# Substitutions in an antibody Fv against a multi-ubiquitin domain-containing protein

The target is a multi-ubiquitin domain-containing protein from Bacillota, possibly a single domain of it.

Target sequence: MNDHVKETRYYVNGEPYDAMRHKLTVREILEIAGLTPVEDYRLIRENGNKEFTDYNEEVPISKNESFMALYKGVTPTSWR

Starting Fv, with VH and VL each numbered sequentially: VH: QVQLQQSDAELVKPGASVKISCKASGYTFTNSFMHWAKQKPEQGLEWIGYIIPSSGSTKYNEKFKGKATLTADKSSSTAYMQLNSLTSEDSAVYFCKRVFYRHWGQGTTLTVSS VL: DIQMTQSPASLSVSVGETVTITCRASENVGLALAWYQQKQGKSPQLLVYAIQLAADGVPSRFSGSGSGTQYSLKINSLQSEDFGSYYCQHGGNGPLTFGGGTRLEIK

Structure prediction before any mutation:
């Protein structure tokens, strides 16, 4: 018998991950996906297009939840 | 399913240039960084640099500045690495790799032989 | 820049033994640490990500752990198919930083 049970599959940019807890912080979601430094990314729950702006916020993980991590870095575009 | 399909092995003479391709499929090419790494026979992995396909922005390991040039073609979902002024020290397998852990190209063997 | 120091560089061991490979980071890397297995002539294959999470299809004899700046890959009851090279990796939008590798050979 397996000593642990994977509870909830979720996705970041289409890539599958398994959550062992009902909630993960925004920071954890990004770090688990290897998207560091986490401050370079915006995290969006695709269902409802909710953006999470607080990296310490606890995010409920629903079965097959899909997230989009968007790189915040901008190509230099002069307004000048 | 994600695939990174690299161009075929190359045998070239010293002083030449080569351009290695990495065609991406199974995901949106512009949603993640593409990295390149070098591995000499029976040696470790050495990071060359990355390209951000959406903007074309690059970052290089200092060791490879002037040696490697990274580009991307969004219309063909293909990343490229050009290696210039080849010497025997450039003989290696070269990998493209998505920022996400699972996805490596199959590798392109470059042999520089006089 | 983060430095990854992997040890040992090589091991000669028998089938059935337990092996531990370590990586030390020059600073805390959070959860962004992975382990790869590489067979001769192949690309690296993901074993463990986020320090301790097994990739799909990876046998339970492989386990990762880490505390502070020290990370380990453990292989319990080594099998003949486990011989090859192993690498730790840290990176994302910055330089991919690889440990120097561990070559695991049959004794």
């Amino acid at each position: 018998m397996n000593d642990h049970v994977k509870e909830t599959r979720y996705y970041v940019n289409g890539e599958p991950y398994d959550a062992m807890r009902h909630k993960l912080t925004v920071r954890e979601i990004l770090e688990i996906a290897g998207l560091t430094p986490v401050e370079d990314y915006r995290l969006i729950r695709e269902n409802g297009n909710k953006e999470f702006t607080d990296y310490n916020e606890e995010v409920p993980i629903s079965k097959n939840e899909s997230f989009m991590a968007l790189y915040k870095g901008v190509t230099p575009t002069s307004w000048r | 399913q994600v695939q990174l399909q690299q161009s075929d092995a190359e045998l070239v003479k010293p002083g030449a240039s080569v351009k290695i391709s990495c065609k991406a499929s199974g995901y949106t090419f512009t949603n993640s960084f593409m990295h390149w790494a070098k591995q000499k026979p029976e040696q470790g992995l050495e990071w060359i640099g990355y390209i951000i396909p959406s903007s074309g922005s690059t970052k290089y390991n200092e060791k490879f500045k002037g040696k490697a040039t990274l580009t991307a073609d969004k219309s063909s979902s293909t990343a490229y690495m050009q290696l210039n002024s080849l010497t025997s020290e450039d003989s290696a397998v070269y990998f493209c790799k998505r920022v996400f852990y699972r996805h490596w190209g199959q590798g392109t063997t470059l042999t520089v032989s006089s | 820049d983060i430095q990854m120091t992997q040890s040992p560089a090589s091991l000669s061991v028998s089938v059935g033994e337990t092996v531990t490979i370590t990586c030390r980071a020059s600073e805390n890397v959070g959860l962004a640490l992975a382990w790869y297995q590489q067979k001769q002539g192949k690309s690296p294959q993901l074993l463990v990500y986020a320090i301790q999470l097994a990739a799909d299809g990876v046998p339970s004899r492989f386990s990762g752990s880490g505390s502070g700046t020290q990370y380990s890959l453990k292989i319990n009851s080594l099998q003949s198919e486990d011989f090859g090279s192993y690498y730790c990796q840290h990176g994302g939008n910055g330089p991919l930083t690889f440990g120097g590798g561990t070559r695991l050979e049959i004794k």

Every structure and effect on binding described here is a computational prediction, not a measurement.

## Step 1: VL G92R

Q: How is VL G92R expected to bind relative to the starting design, the first reference?

A: Binding is likely impaired, so the reference stays. In CDR-L3, the glycine only grazes target G34 and T36. Arginine forms a salt bridge with target E31 but also brings its positive charge near target R27. The pose shifts, and VH N31, V99 and F100 lose contacts with target N13 or L35. Repulsion and displacement may outweigh the new bridge.

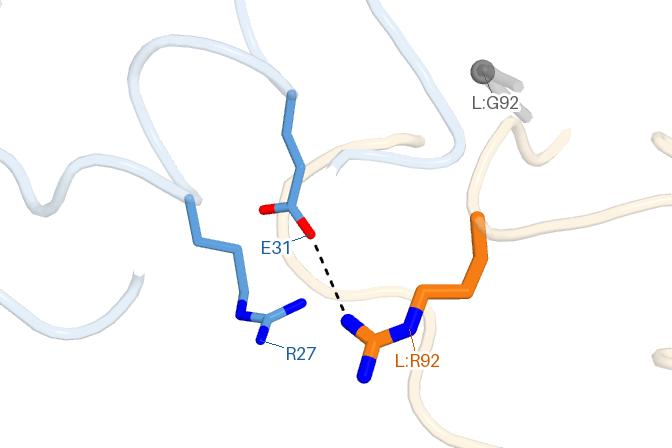
VL G92R near target R27 and E31, with the old binder laid onto the new pose, the old side chain gray, the new one orange and target residues blue. In every panel, a dashed line is a polar contact in that particular model; the text follows the consensus of the predictions, so the two can differ.

## Step 2: VH S54A and VL G91S

Q: Suppose VH S54A and VL G91S are present. Would the Fv become a poorer binder?

A: No, it is predicted to be a better one, and both enter the reference. VL position 91 goes from brushing target G34 and T36 to making a backbone hydrogen bond with T36. VH position 54, previously without steady contact, lightly touches target V74. VH Y101 also gains a hydrogen bond to the backbone of target I32. The added bonds may explain the gain, but neither substitution is tested alone.

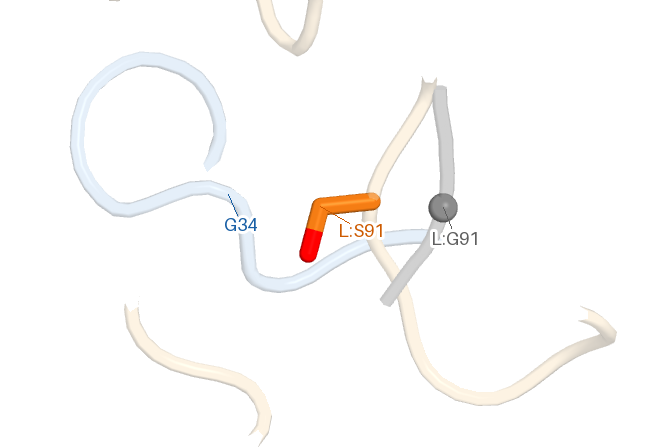
VL G91S beside target G34.

## Step 3: VH Y101L and VL L53M, G92D, N93D

Q: Is the variant with VH Y101L and VL L53M, G92D and N93D worse at binding than the reference?

A: Yes, it is predicted to be worse and is dropped. VH L101 still lies against target A33 but lacks the tyrosine's hydrogen bonds to the backbone of target I32 and G34. VL D93 loses the asparagine's bonds to target T36 and Y41, while VL D92 only skims T36. VL M53 gains packing against target D18 and M20. The lost bonds plausibly matter, though no single substitution can be blamed.

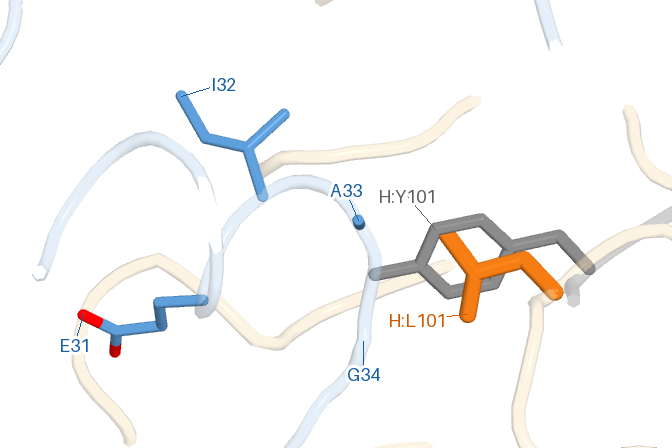
VH Y101L with target E31, I32, A33 and G34.

## Step 4: VL A32D and N93D

Q: Is the effect of VL A32D with N93D on affinity enhancing, neutral or detrimental?

A: It is predicted to be strongly detrimental, and neither is kept. In the reference, VL A32 sits lightly against target E31, G34 and T36, and VL N93 hydrogen-bonds to target T36 and Y41. The variant cannot be placed reliably, so its contacts are unknown. New carboxylates near the acidic target E31 and D40 could be repelled.

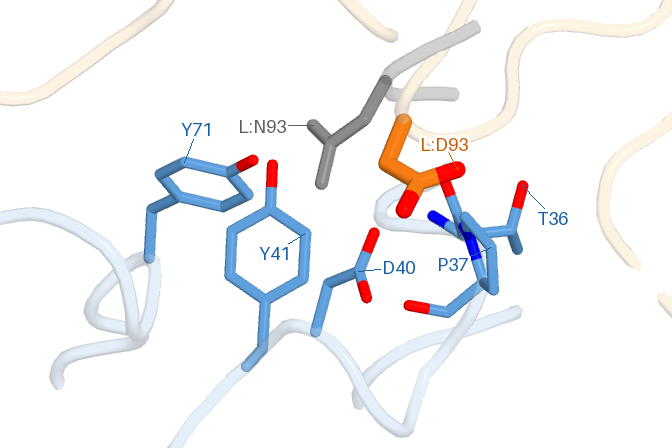
VL N93D laid onto the earlier pose, near target T36, P37, D40, Y41 and Y71.

## Step 5: VH F100G

Q: What binding outcome is expected for VH F100G?

A: Binding is likely improved, and the variant becomes the reference. The CDR-H3 phenylalanine rests against target N13, E15 and L35, whereas glycine makes a backbone-to-backbone hydrogen bond with target G34. The pose shifts, and VH N31 now bonds to the backbone of target A69 and Y71 and lies against L70. VH Y101 and H103 give up hydrogen bonds in exchange. Removing the ring probably lets the loop and its neighbours settle more favorably.

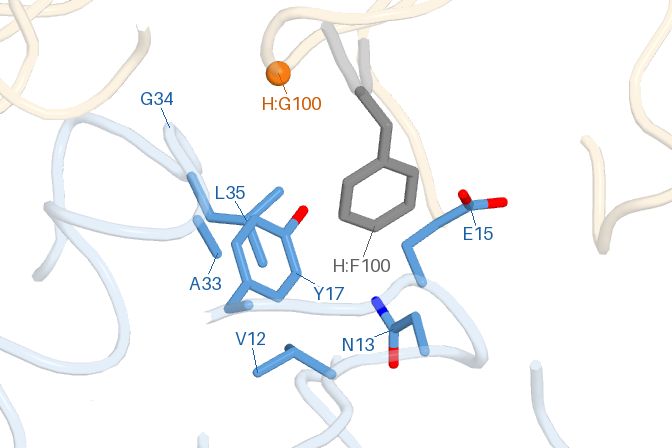
VH F100G among target N13, E15, Y17, G34 and L35.

## Step 6: VH Y27T and VL G30F

Q: With VH Y27T and VL G30F in place, would binding be poorer?

A: Yes, it is predicted to be far poorer, so both are discarded. VH position 27 gains only a glancing contact with target N13, and VL F30 touches target E31 as faintly as the glycine does. The pose moves, costing VH N31 its bond to target A69 and VH V99 its packing against target L35. Contacts at the substituted sites do not explain so large a loss.

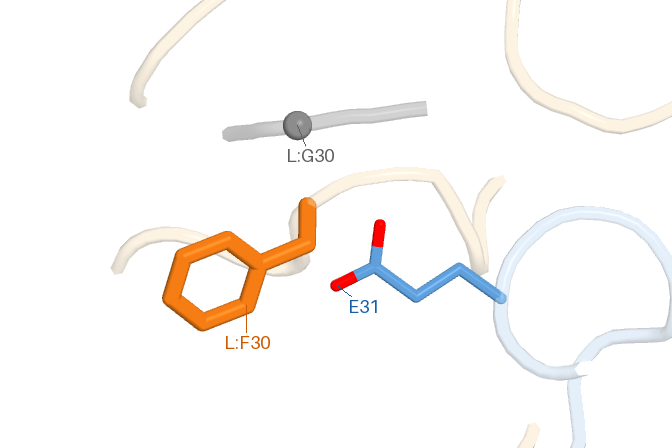
VL G30F beside target E31.

## Step 7: VH T28S, V99S and VL A32Y, Q52W

Q: Does the variant with VH T28S and V99S plus VL A32Y and Q52W bind worse than the reference?

A: Yes, its modelled binding is much worse, and the reference stands. VH S99 gives up the valine's hydrophobic packing against target L35, and VH N31 loses its bonds to the target backbone. These losses may outweigh the closer fit of VL Y32 against target E31 and T36. VL W52 only brushes target M20, and VH position 28 still has no steady contact.

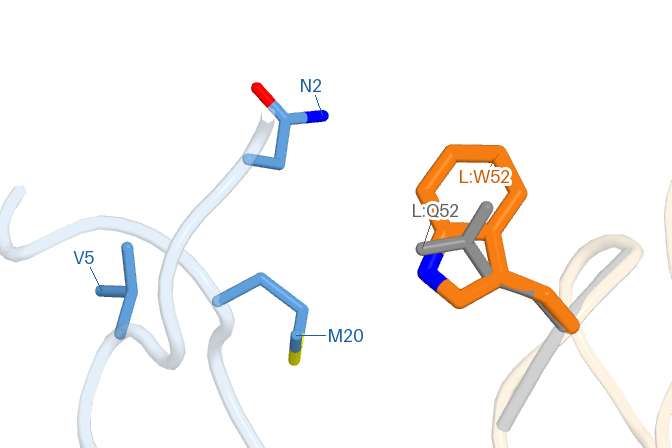
VL Q52W with target N2, V5 and M20.

## Step 8: VL Y49F and G94M

Q: Are VL Y49F and G94M together enhancing, neutral or detrimental for affinity?

A: They are computed to be strongly detrimental and are not carried forward. At VL framework position 49, phenylalanine keeps the ring against target Y17 and I32 but lacks the hydroxyl that bonds to the backbone of target D18. VL M94, like the glycine, hardly engages the target. The pose shifts and VH N31 loses its hold on target A69, L70 and Y71. The missing hydroxyl is a plausible but unisolated cause.

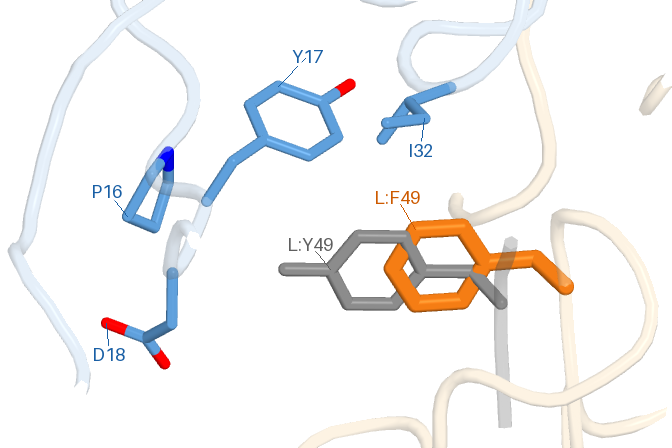
VL Y49F with target P16, Y17, D18 and I32.

## Step 9: VL Y49N and S91G

Q: How should VL Y49N with S91G compare with the reference?

A: Binding is likely much impaired, and neither is retained. VL N49 loses the tyrosine's contacts with target Y17, D18 and I32, and VL G91 loses the backbone bond to target T36. The Fv shifts, again breaking the contacts of VH N31. The pair appears to remove anchors that help position the Fv.

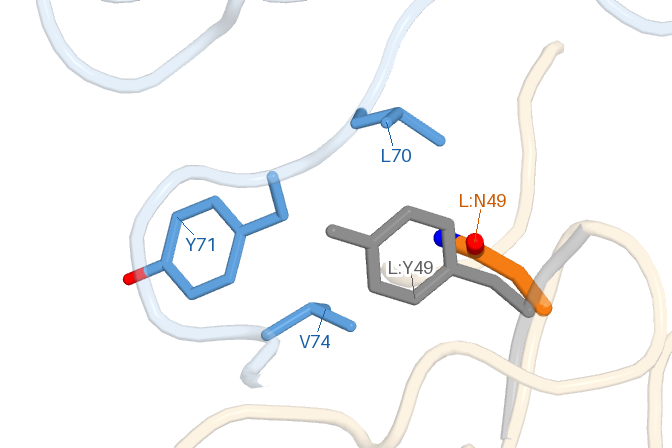
VL Y49N with target L70, Y71 and V74, the old binder laid onto the new pose.

## Step 10: VH N31L and VL L31V

Q: Suppose the Fv carries VH N31L and VL L31V. Would it be a poorer binder?

A: Yes, a poorer one is predicted, so the reference is unchanged. Leucine at VH position 31 still nestles against target L70 and W79, but its side chain cannot hydrogen-bond to the backbone of target A69 and Y71. The shorter VL V31 keeps target E31 but no longer packs against E28 or I32. Either loss could contribute.

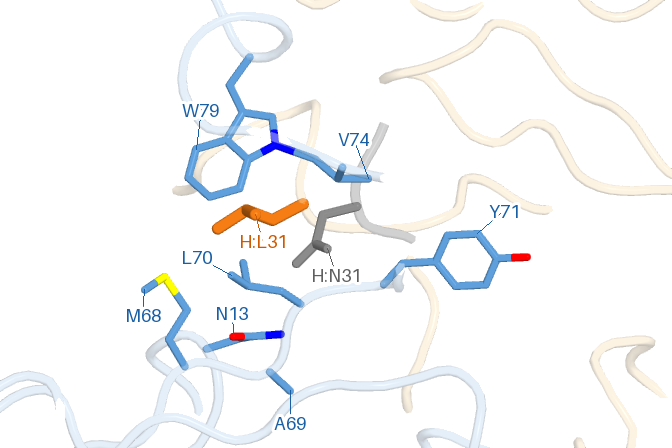
VH N31L among target A69, L70, Y71 and W79.

## Step 11: VH S32H, I52V, Y101L and VL L53M

Q: Is the variant with VH S32H, I52V and Y101L plus VL L53M worse at binding?

A: No, it is predicted to be better, and all four join the reference. VH H32 hydrogen-bonds to target N13, where serine has no steady contact, and VH V52 preserves packing against target Y71. VH L101 trades the tyrosine's contacts with target E31, I32 and G34 for Y17, while keeping A33. VL M53 settles against target D18 and M20, where leucine makes little contact.

VH Y101L and VL L53M also appear in the unfavorable step 3. The accompanying substitutions and the reference both differ here, so credit belongs to the set.

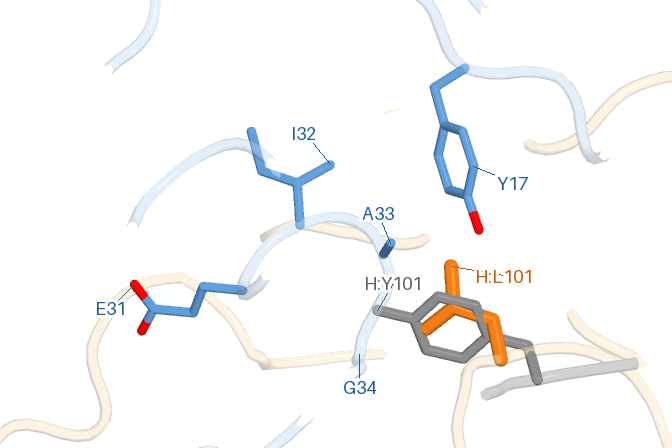
VH Y101L with target Y17, E31, I32, A33 and G34.

## Step 12: VH V52F, V99F, G100Q and VL L31A

Q: Do VH V52F, V99F and G100Q with VL L31A enhance, preserve or reduce affinity?

A: They are predicted to reduce it sharply, and none is kept. VH Q100 hydrogen-bonds to target V12, N13 and Y17 but forfeits the glycine's backbone bond with target G34. VH F52 adds contact with target V74, VH F99 stays against target L35, and VL A31 loses target E28 and I32. The pose shifts. Extra bulk may unseat CDR-H3 at a cost that the new bonds do not repay.

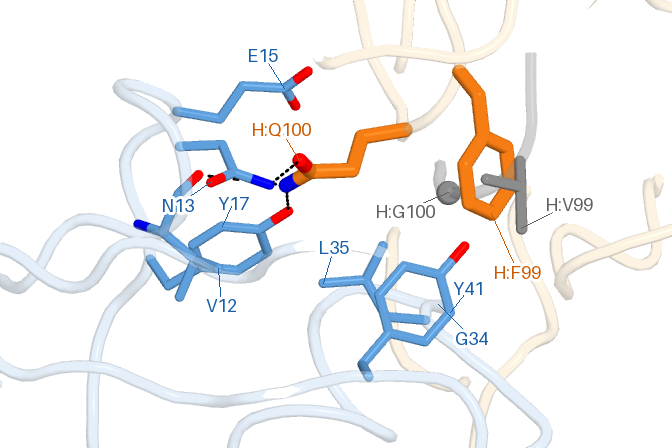
VH G100Q and V99F near target V12, N13, Y17, G34 and L35.

## Step 13: VH F33W and VL G94E

Q: What is the expected effect of VH F33W with VL G94E on binding?

A: Binding is likely much impaired, and the reference holds. VH W33 keeps the phenylalanine's contacts with target D40 and Y71 and adds P37. VL E94 loses the glycine's faint contact with target T36 and P37. Elsewhere, VH G100 loses its bond with target G34, and VH L101 comes away from target Y17. The larger ring or the added charge may disturb the central fit.

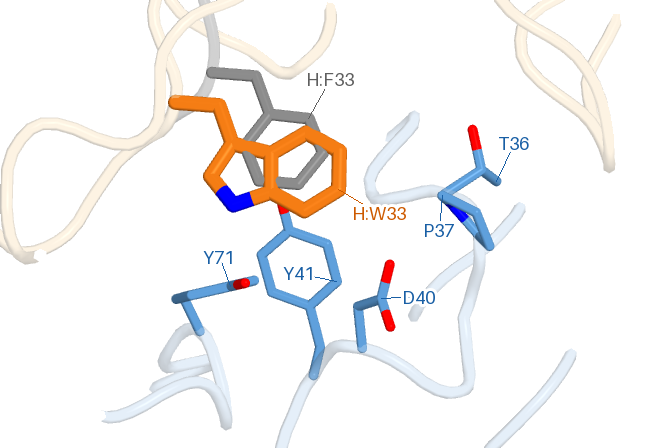
VH F33W with target T36, P37, D40, Y41 and Y71.

## Step 14: VH H103K

Q: If VH H103K is introduced, does the Fv become a poorer binder?

A: No, it is predicted to be about as good as before, and the reference keeps histidine. Lysine replaces a hydrogen bond to target E15 with a salt bridge to the same residue. The cost of desolvating and ordering a flexible charged side chain may offset the attraction.

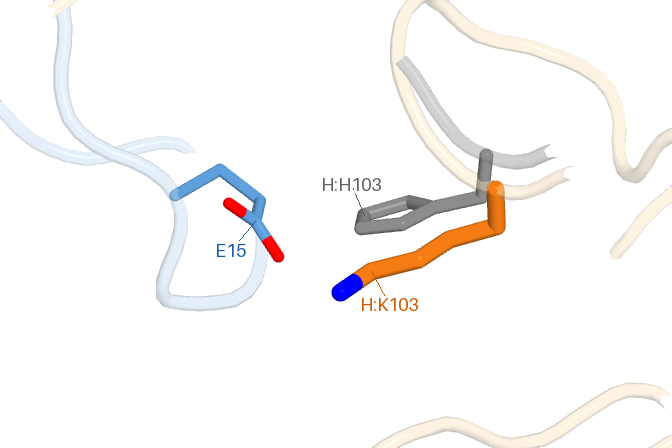
VH H103K beside target E15.

## Step 15: VH G100Y and VL A50L

Q: Is the VH G100Y and VL A50L variant worse at binding than the reference?

A: Yes, it is predicted to be far worse and is set aside. In the reference, VH G100 bonds with the backbone of target G34, and VL A50 fits against target I32. No dependable pose emerges for the variant. Both substitutions enlarge small interface residues, so crowding is a reasonable guess.

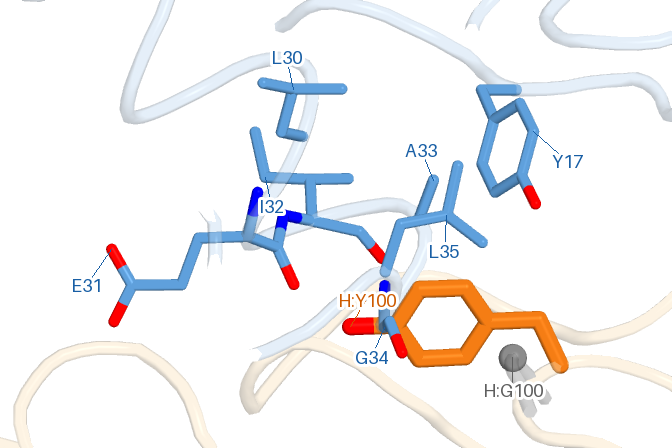
VH G100Y laid onto the earlier pose, near target Y17, I32, A33, G34 and L35.

## Step 16: VL M53F

Q: Is VL M53F enhancing, neutral or detrimental for affinity?

A: It is computed to be neutral, and methionine stays. Phenylalanine keeps the packing against target M20 but not D18. This CDR-L2 site seems to accept either a flexible or an aromatic hydrophobic partner for target M20.

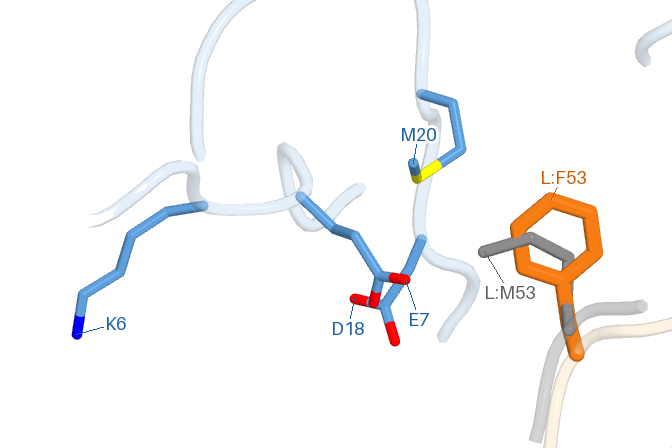
VL M53F with target K6, E7, D18 and M20.

## Step 17: VL Q52M

Q: How is VL Q52M expected to bind relative to the reference?

A: Binding is likely comparable, and glutamine remains. Both side chains merely graze target M20, so a more hydrophobic residue probably buries too little surface to matter.

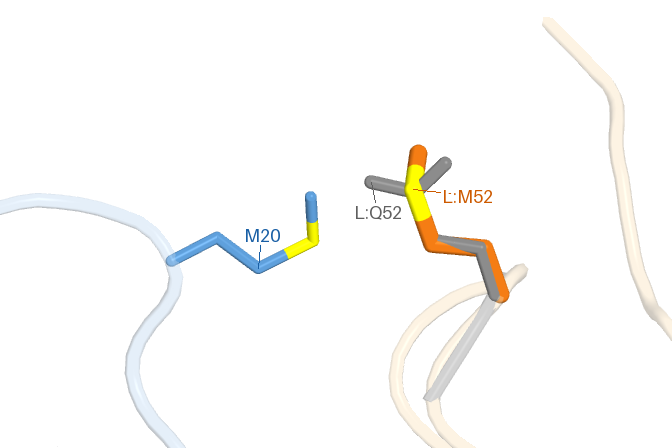
VL Q52M beside target M20.

## The final design

The best design is the reference from step 11, carrying VH S32H, I52V, S54A, F100G and Y101L with VL L53M and G91S. It is predicted to bind far better than the starting Fv, and its interface is modelled with confidence.

Final sequence: VH: QVQLQQSDAELVKPGASVKISCKASGYTFTNHFMHWAKQKPEQGLEWIGYIVPASGSTKYNEKFKGKATLTADKSSSTAYMQLNSLTSEDSAVYFCKRVGLRHWGQGTTLTVSS VL: DIQMTQSPASLSVSVGETVTITCRASENVGLALAWYQQKQGKSPQLLVYAIQMAADGVPSRFSGSGSGTQYSLKINSLQSEDFGSYYCQHSGNGPLTFGGGTRLEIK

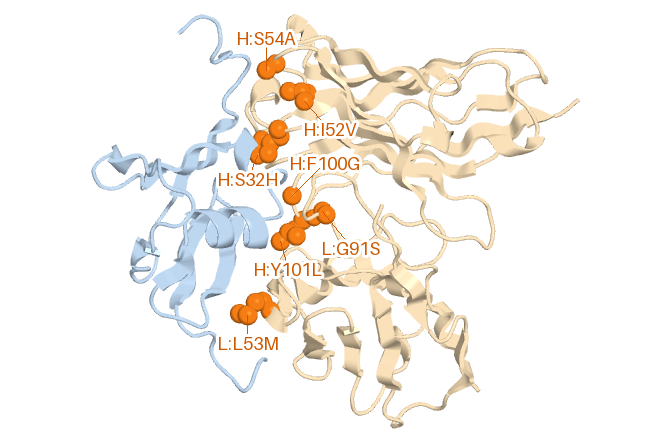
The final complex, with the target pale blue, the binder pale orange and side chains that differ from the start as orange spheres.

## What does this target want from a binder?

The predictions favor a close fit to the target's backbone. In CDR-H3, that means glycine at VH position 100 bonding with target G34, the only gain traced to a single substitution. Aliphatic residues flank it, VH V99 against target L35 and VH L101 against target Y17 and A33. Either histidine or lysine at VH position 103 suits target E15.

Around target Y71, the favored design uses the amide of VH N31 for backbone hydrogen bonds and VH F33, V52 and A54 for packing. VH H32 offers a polar partner to target N13.

In VL, the predictions favor Y49, with its ring against target Y17 and I32 and its hydroxyl at the D18 backbone. VL L31 and the small VL A50 cover the target helix around I32, and VL S91 bonds through its backbone to target T36. Methionine or phenylalanine at VL position 53 meets target M20, while VL D56, never varied, pairs with target R9.

The predictions disfavor arginine at VL position 92. With less certainty, since these changes come in combinations, they also argue against acidic residues at VL positions 32 and 92 to 94, extra bulk at VH positions 33, 99 and 100 or VL position 50, shortening VL L31, and removing the hydrogen-bonding groups of VH N31 or VL Y49.